The target is a serralysin-type (peptidase M10) C-terminal domain-containing protein from Oscillatoriophycideae, possibly represented here by a single domain. Its binding site is built mostly from loops, with a few strand and helix residues.

Target sequence: MTSGGNNTMTGGAGADQFWIASAEIPDSANIITDFFSGEDVIGIAGLGIGFDDLTITDGDLGAVISANGSDLAIVTNLSADLVANQDYFVFV

Starting minibinder: QSNREIRILSFRNNAAKVRAVDFTSKSKAEKIRVAKIIRPEFKYNIKVAKKAGLTNEARLLIDTLKDIVEKIKNDPDLQKERKRIIKLIAAAQ

In silico complex, binder last:
Amino acid sequence: MTSGGNNTMTGGAGADQFWIASAEIPDSANIITDFFSGEDVIGIAGLGIGFDDLTITDGDLGAVISANGSDLAIVTNLSADLVANQDYFVFV
Amino acid sequence: QSNREIRILSFRNNAAKVRAVDFTSKSKAEKIRVAKIIRPEFKYNIKVAKKAGLTNEARLLIDTLKDIVEKIKNDPDLQKERKRIIKLIAAAQ
């Protein structure tokens, strides 16, 4: 579950974990403002899914991460190709 | 927030995030992996910023790459990636 009301997520310096779902699909997609695949990961918890269950597509703001037709997050200013790597995700 | 405002925030946050990377705390393999990621992500960021007419943000992203190039100038493990980033800077200016 994200930390806040507008679902905007900024990790800042260092290795960050962006948890975009926890036990249920969020009401609206989280907006990640500073994902850096060199240090960060995107976490998905409690949905019983894996990387192959995600759809990652290009949207207006950046890469859109979806599961089962519902948008979980937008990774701003990155293309789907740059985000679509299972090493950037953690499933629990 | 409008999409434009979100893009501006993200470009500035991306620049700050990468500028803060501490290469000295990383293993050789980890340093190289991190440095390999910077180029394609910033190439895309600069392209999008320019297309959106966000000249100040494009400049900030380029300046961030210059800072990285300076930061890693004496690291023998990163000279291949450093050269690639220099080429990106030249192409983007």

Binder helix 1 runs from target Asp60 and Leu61 past Asn77 to Phe36, while helix 2 covers target residues 36–38, 77–79 and 82. All structures and binding effects are computed rather than measured, and may be mistaken.

## Mutant 1: Y44M

Binder Tyr44, in helix 2, lies against target Asn77, Leu78, Ser79 and Leu82. Y44M is predicted to weaken binding. Methionine keeps only the two leucines, suggesting that the broad ring covers this patch better.

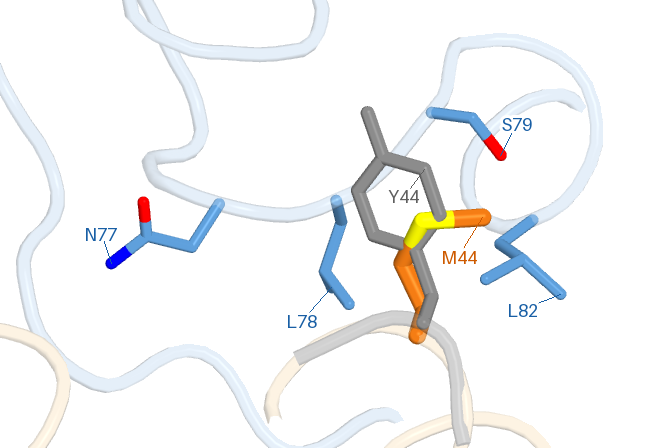
Y44M beside target Asn77, Leu78, Ser79 and Leu82, with the old side chain gray, the new one orange and target residues blue. Dashes in these pictures mark polar contacts in a single prediction; the text goes by what most predictions agree on, which may be fewer bonds.

## Mutant 2: P40D

P40D replaces a helix 2 proline that only grazes target Leu82. The calculation favors it, and it is carried forward. Aspartate has equally little contact, so the gain may come from removing a proline from a helix or adding surface charge.

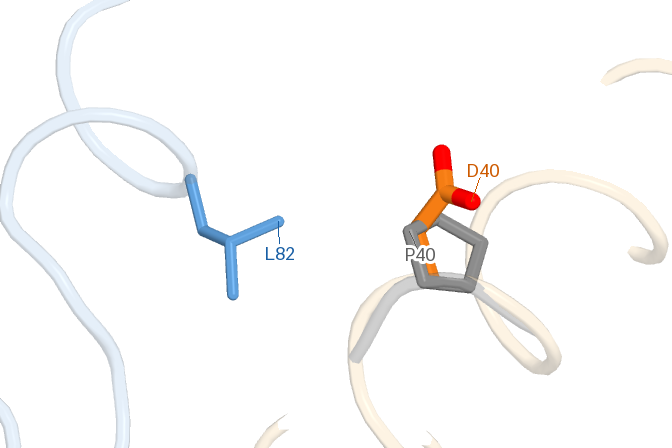
P40D near target Leu82.

## Mutant 3: I6L+R7N

In helix 1, binder Ile6 touches target Ile31 and Leu61, while binder Arg7 meets Leu61 and hydrogen-bonds to target Asn77 and the Asp60 backbone. I6L+R7N underperforms in silico. Leucine loses Ile31, and asparagine keeps only a backbone bond to Asn77, probably being too short to reach further.

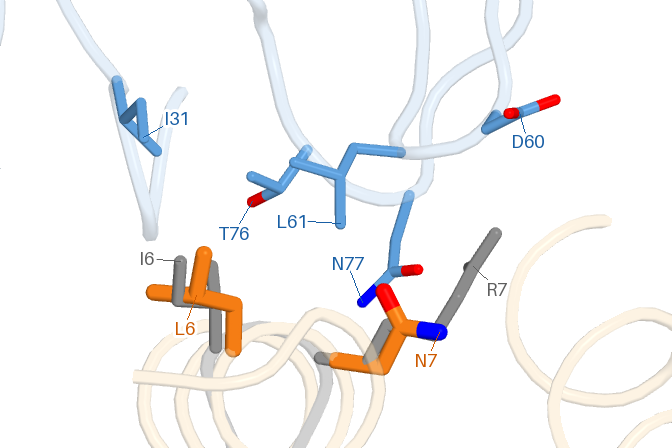
I6L+R7N with target Ile31, Asp60, Leu61 and Asn77.

## Mutant 4: F11L

Binder Phe11, in helix 1, rests on target Asn77. With F11L, the modelled interface deteriorates. Leucine still touches Asn77, and binder Arg7 trades its contact with target Leu61 for a salt bridge to Asp60, leaving no clear explanation.

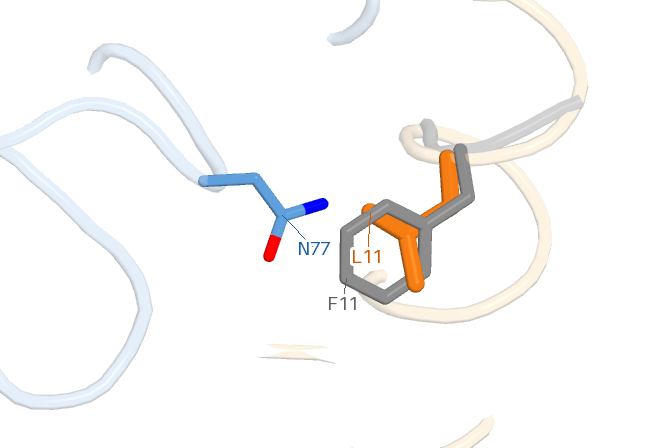
F11L beside target Asn77.

## Mutant 5: K17G+E41R

Binder Lys17, in helix 1, forms salt bridges with target Asp16 and Asp40 and bonds to the Gly12 backbone. Binder Glu41, in helix 2, hydrogen-bonds to target Ser37 and touches Leu78. K17G+E41R is predicted to bind far more weakly. Glycine makes no stable contact, and arginine lies against target Phe35, Phe36 and Leu78 without bonding to Ser37. Both polar losses could contribute.

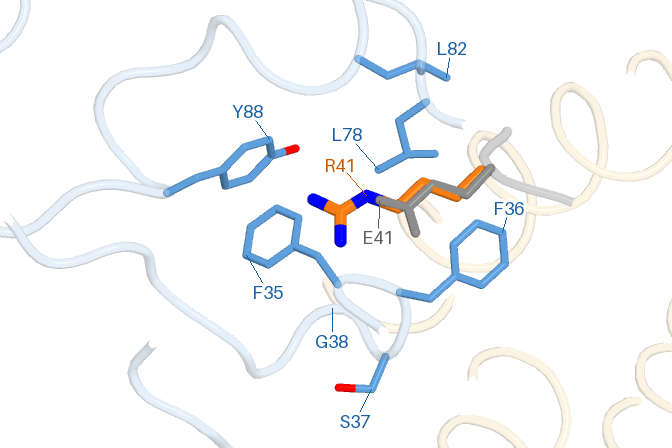
E41R among target Phe35, Phe36, Ser37 and Leu78.

## Mutant 6: A20K+E41H

A20K+E41H alters binder Ala20, which touches target Ala13 from helix 1, and the glutamate bonded to target Ser37. The pair is disfavored by the calculation. Lysine retains Ala13. Histidine adds contacts with target Phe36 and Leu82 and bonds to the Ser37 side chain, but no longer its backbone. That loss may matter, although neither replacement is tested alone.

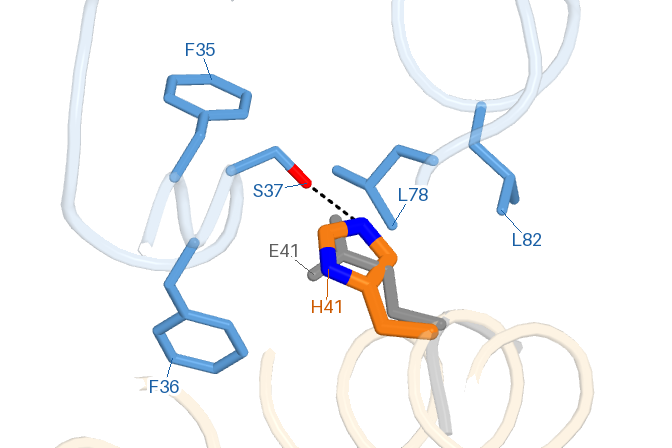
E41H with target Phe36, Ser37, Leu78 and Leu82.

## Mutant 7: D40W

D40W replaces binder Asp40, which scarcely reaches target Leu82. This mutant underperforms badly in silico. Tryptophan hardly touches Leu82 either, so contacts do not explain the drop; a large hydrophobic ring may be ill suited to a probably exposed position.

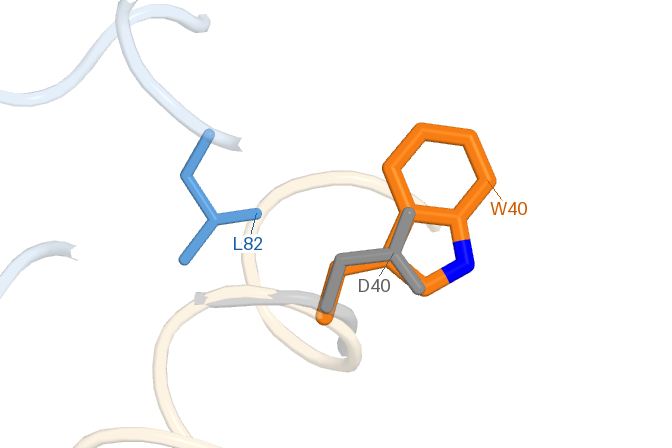
D40W near target Leu82.

## Mutant 8: R7K

R7K changes the binder arginine spanning target Asp60, Leu61 and Asn77. It is predicted to strengthen binding and joins P40D in the best design so far. Lysine gives up one hydrogen bond to Asn77 but still reaches all three residues and adds a salt bridge to Asp60, the likely source of the gain.

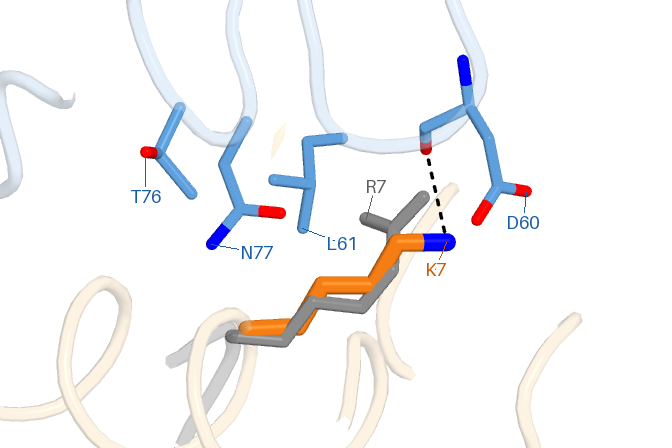
R7K with target Asp60, Leu61 and Asn77.

## Mutant 9: N45K+A58V

Binder Asn45, in helix 2, hydrogen-bonds to the target Asn77 backbone, whereas binder Ala58, in helix 3, has no persistent target contact. With N45K+A58V the modelled interface improves greatly, and both are kept. Lysine preserves the bond, valine stays off the target, and binder Asn14 newly touches target Asp34 and bonds to the Phe35 backbone. Added positive charge may suit this acidic target, or valine may steady the fold, but their effects cannot be separated.

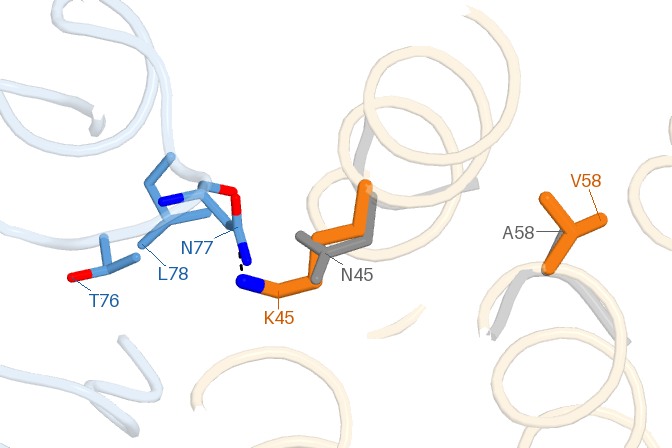
N45K+A58V, with target Thr76, Asn77 and Leu78.

## Mutant 10: K17N+V21Y

K17N+V21Y replaces the lysine paired with target Asp16 and Asp40, and a binder loop valine touching target Phe36. Weaker binding is predicted. Asparagine hydrogen-bonds to target Gly12, Ala13 and Asp34 but forms no salt bridges. Tyrosine reaches target Glu39, which loses its bridge to binder Lys26. The new contacts apparently cannot offset the lost charge pairs.

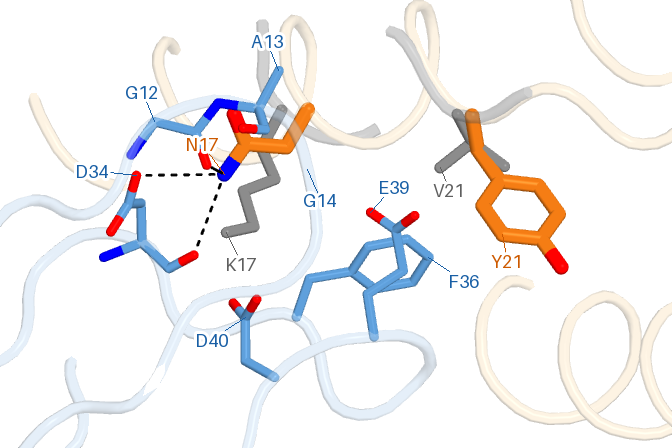
K17N+V21Y with target Gly12, Ala13, Asp34, Phe36, Glu39 and Asp40.

## Mutant 11: I37L

Binder Ile37, in helix 2, covers target Phe36, Ser37 and Gly38. I37L leaves predicted binding essentially unchanged and is not adopted. Leucine loses Gly38 but keeps the others, which seems sufficient.

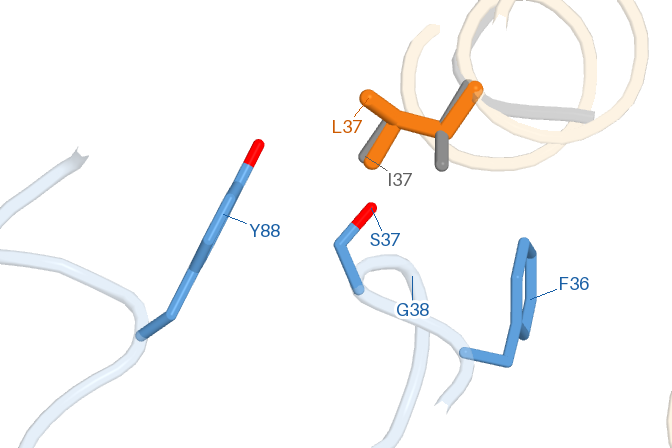
I37L against target Phe36, Ser37 and Gly38.

## Mutant 12: E41Y

E41Y replaces the binder glutamate that bonds to both the side chain and backbone of target Ser37. The calculation strongly disfavors it. Tyrosine touches target Phe36, Leu78 and Leu82 and bonds to Ser37 and the Leu82 backbone. Like arginine and histidine, however, it misses the Ser37 backbone, suggesting that the carboxylate's double hold outweighs extra packing. Binder Lys7 also loses its salt bridge.

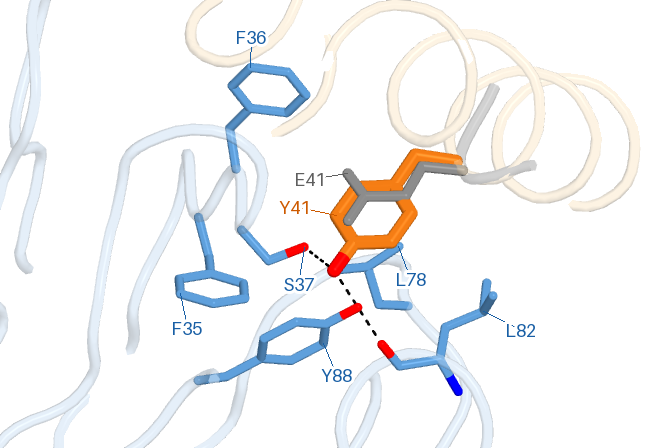
E41Y among target Phe36, Ser37, Leu78 and Leu82.

## Mutant 13: I38L+Y44A

In helix 2, binder Ile38 contacts target Phe36, and binder Tyr44 covers the target patch around Leu78. I38L+Y44A is predicted to bind more weakly. Leucine keeps Phe36, but alanine merely brushes target Leu82. Losing the ring is a plausible cause, consistent with Y44M, though I38L may contribute.

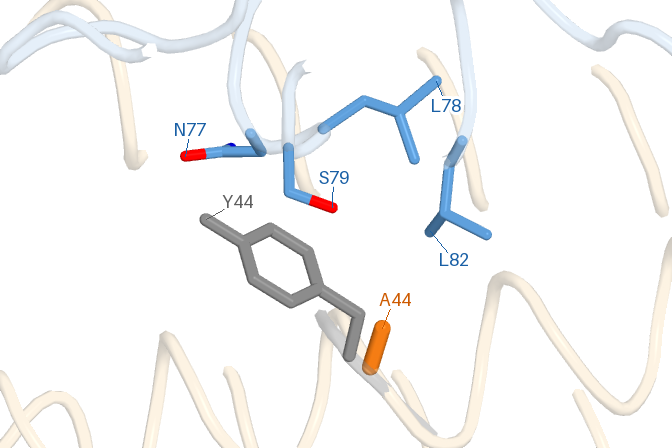
Y44A with target Asn77, Leu78, Ser79 and Leu82.

## Mutant 14: I37V

I37V shortens the binder side chain lying over target Phe36, Ser37 and Gly38. It performs about as well in silico as the best design so far, which keeps isoleucine. Valine reaches all three residues, so the extra carbon appears dispensable.

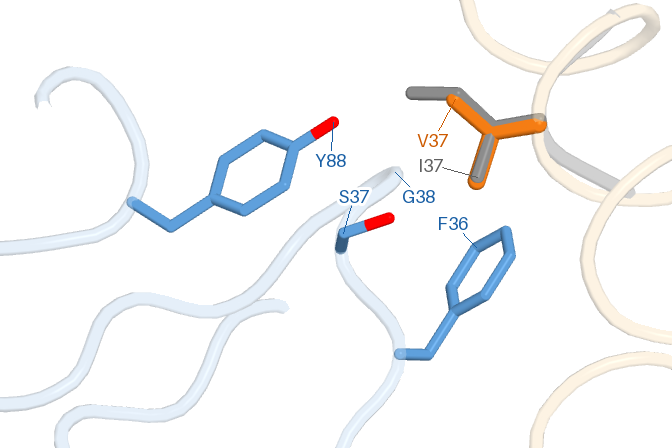
I37V against target Phe36, Ser37 and Gly38.

## Mutant 15: V21L

V21L enlarges the binder loop residue next to target Phe36. The calculation shows no clear preference, and valine stays. Leucine keeps Phe36 and adds target Glu39, a charged neighbor that probably offers a hydrocarbon little.

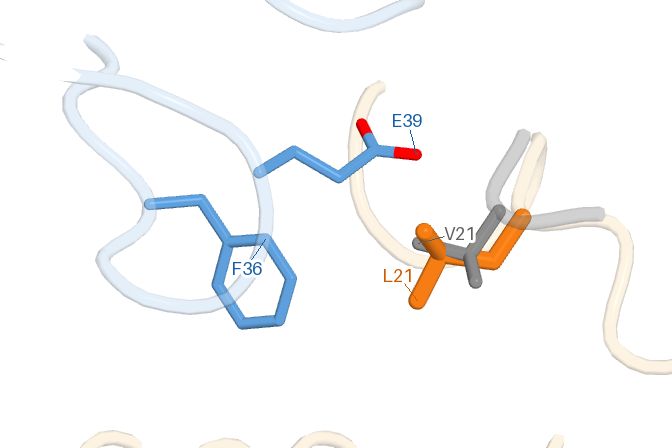
V21L near target Phe36 and Glu39.

## Mutant 16: F11S

F11S removes the binder ring resting on target Asn77. Predicted binding is about the same, and phenylalanine is retained. Serine and binder Asn14 both hydrogen-bond to Asn77, perhaps compensating for the missing ring and for binder Lys7 losing its hold on that residue.

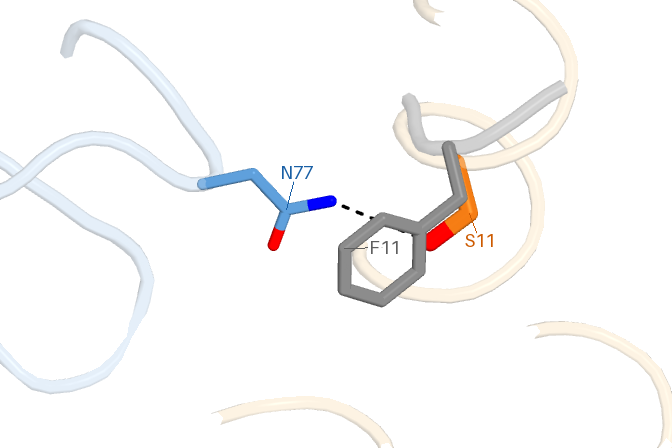
F11S beside target Asn77.

## Mutant 17: F11I

F11I puts a branched side chain in place of the same ring on target Asn77. The modelled interface deteriorates. Isoleucine makes only glancing contact. Together with F11L, this suggests that aliphatic residues supply neither the ring's flat face nor serine's hydrogen bond.

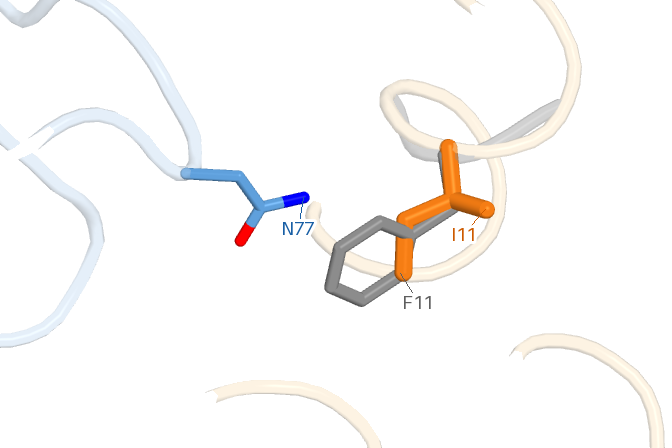
F11I beside target Asn77.

## Mutant 18: I6L

I6L alone changes the binder residue touching target Ile31 and Leu61. It is roughly neutral in silico and is not kept. Leucine again loses Ile31, apparently at little cost, which points to R7N as the likelier liability in mutant 3, although the backgrounds differ.

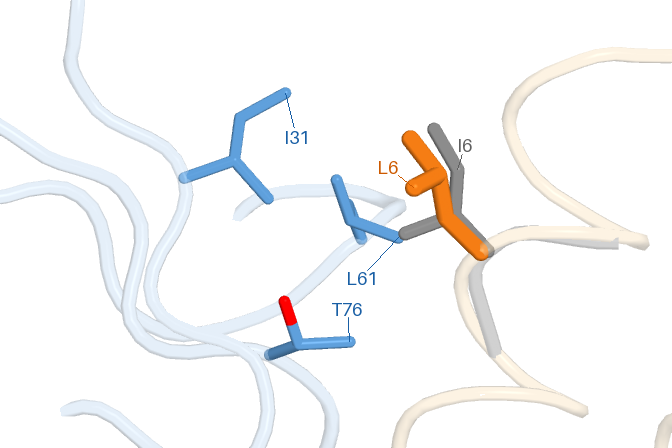
I6L with target Ile31, Leu61 and Thr76.

## Final design and target preferences

The best design overall carries P40D+R7K+N45K+A58V. Its interface is confidently modelled, and it is predicted to bind far more tightly than the starting minibinder.

Final sequence: QSNREIKILSFRNNAAKVRAVDFTSKSKAEKIRVAKIIRDEFKYKIKVAKKAGLTNEVRLLIDTLKDIVEKIKNDPDLQKERKRIIKLIAAAQ

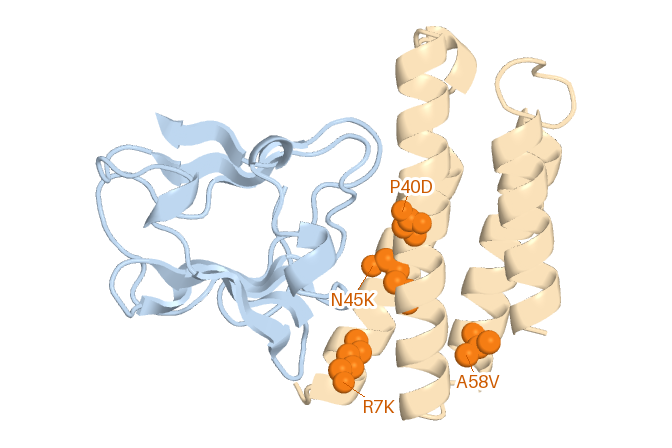
The final complex, with the target pale blue, the binder pale orange and the side chains changed from the start as orange spheres.

The predictions favor a binder that meets this acidic target with lysines: at position 17 for target Asp16 and Asp40, and at 7 for target Asp60. They also favor glutamate at binder position 41 to hold target Ser37, and tyrosine at 44 to cover the patch around target Leu78. Aliphatic binder residues 18, 21, 34, 37 and 38 surround target Phe36, with modest size changes tolerated at 21 and 37. Binder position 11 accepts phenylalanine or serine, and 40 does best with aspartate. Binder Lys45 and Val58 are supported only as a pair.

The calculations argue against binders that give up the charge at 7 or 17, replace the carboxylate at 41, lose the ring at 44, or carry leucine or isoleucine at 11 or tryptophan at 40.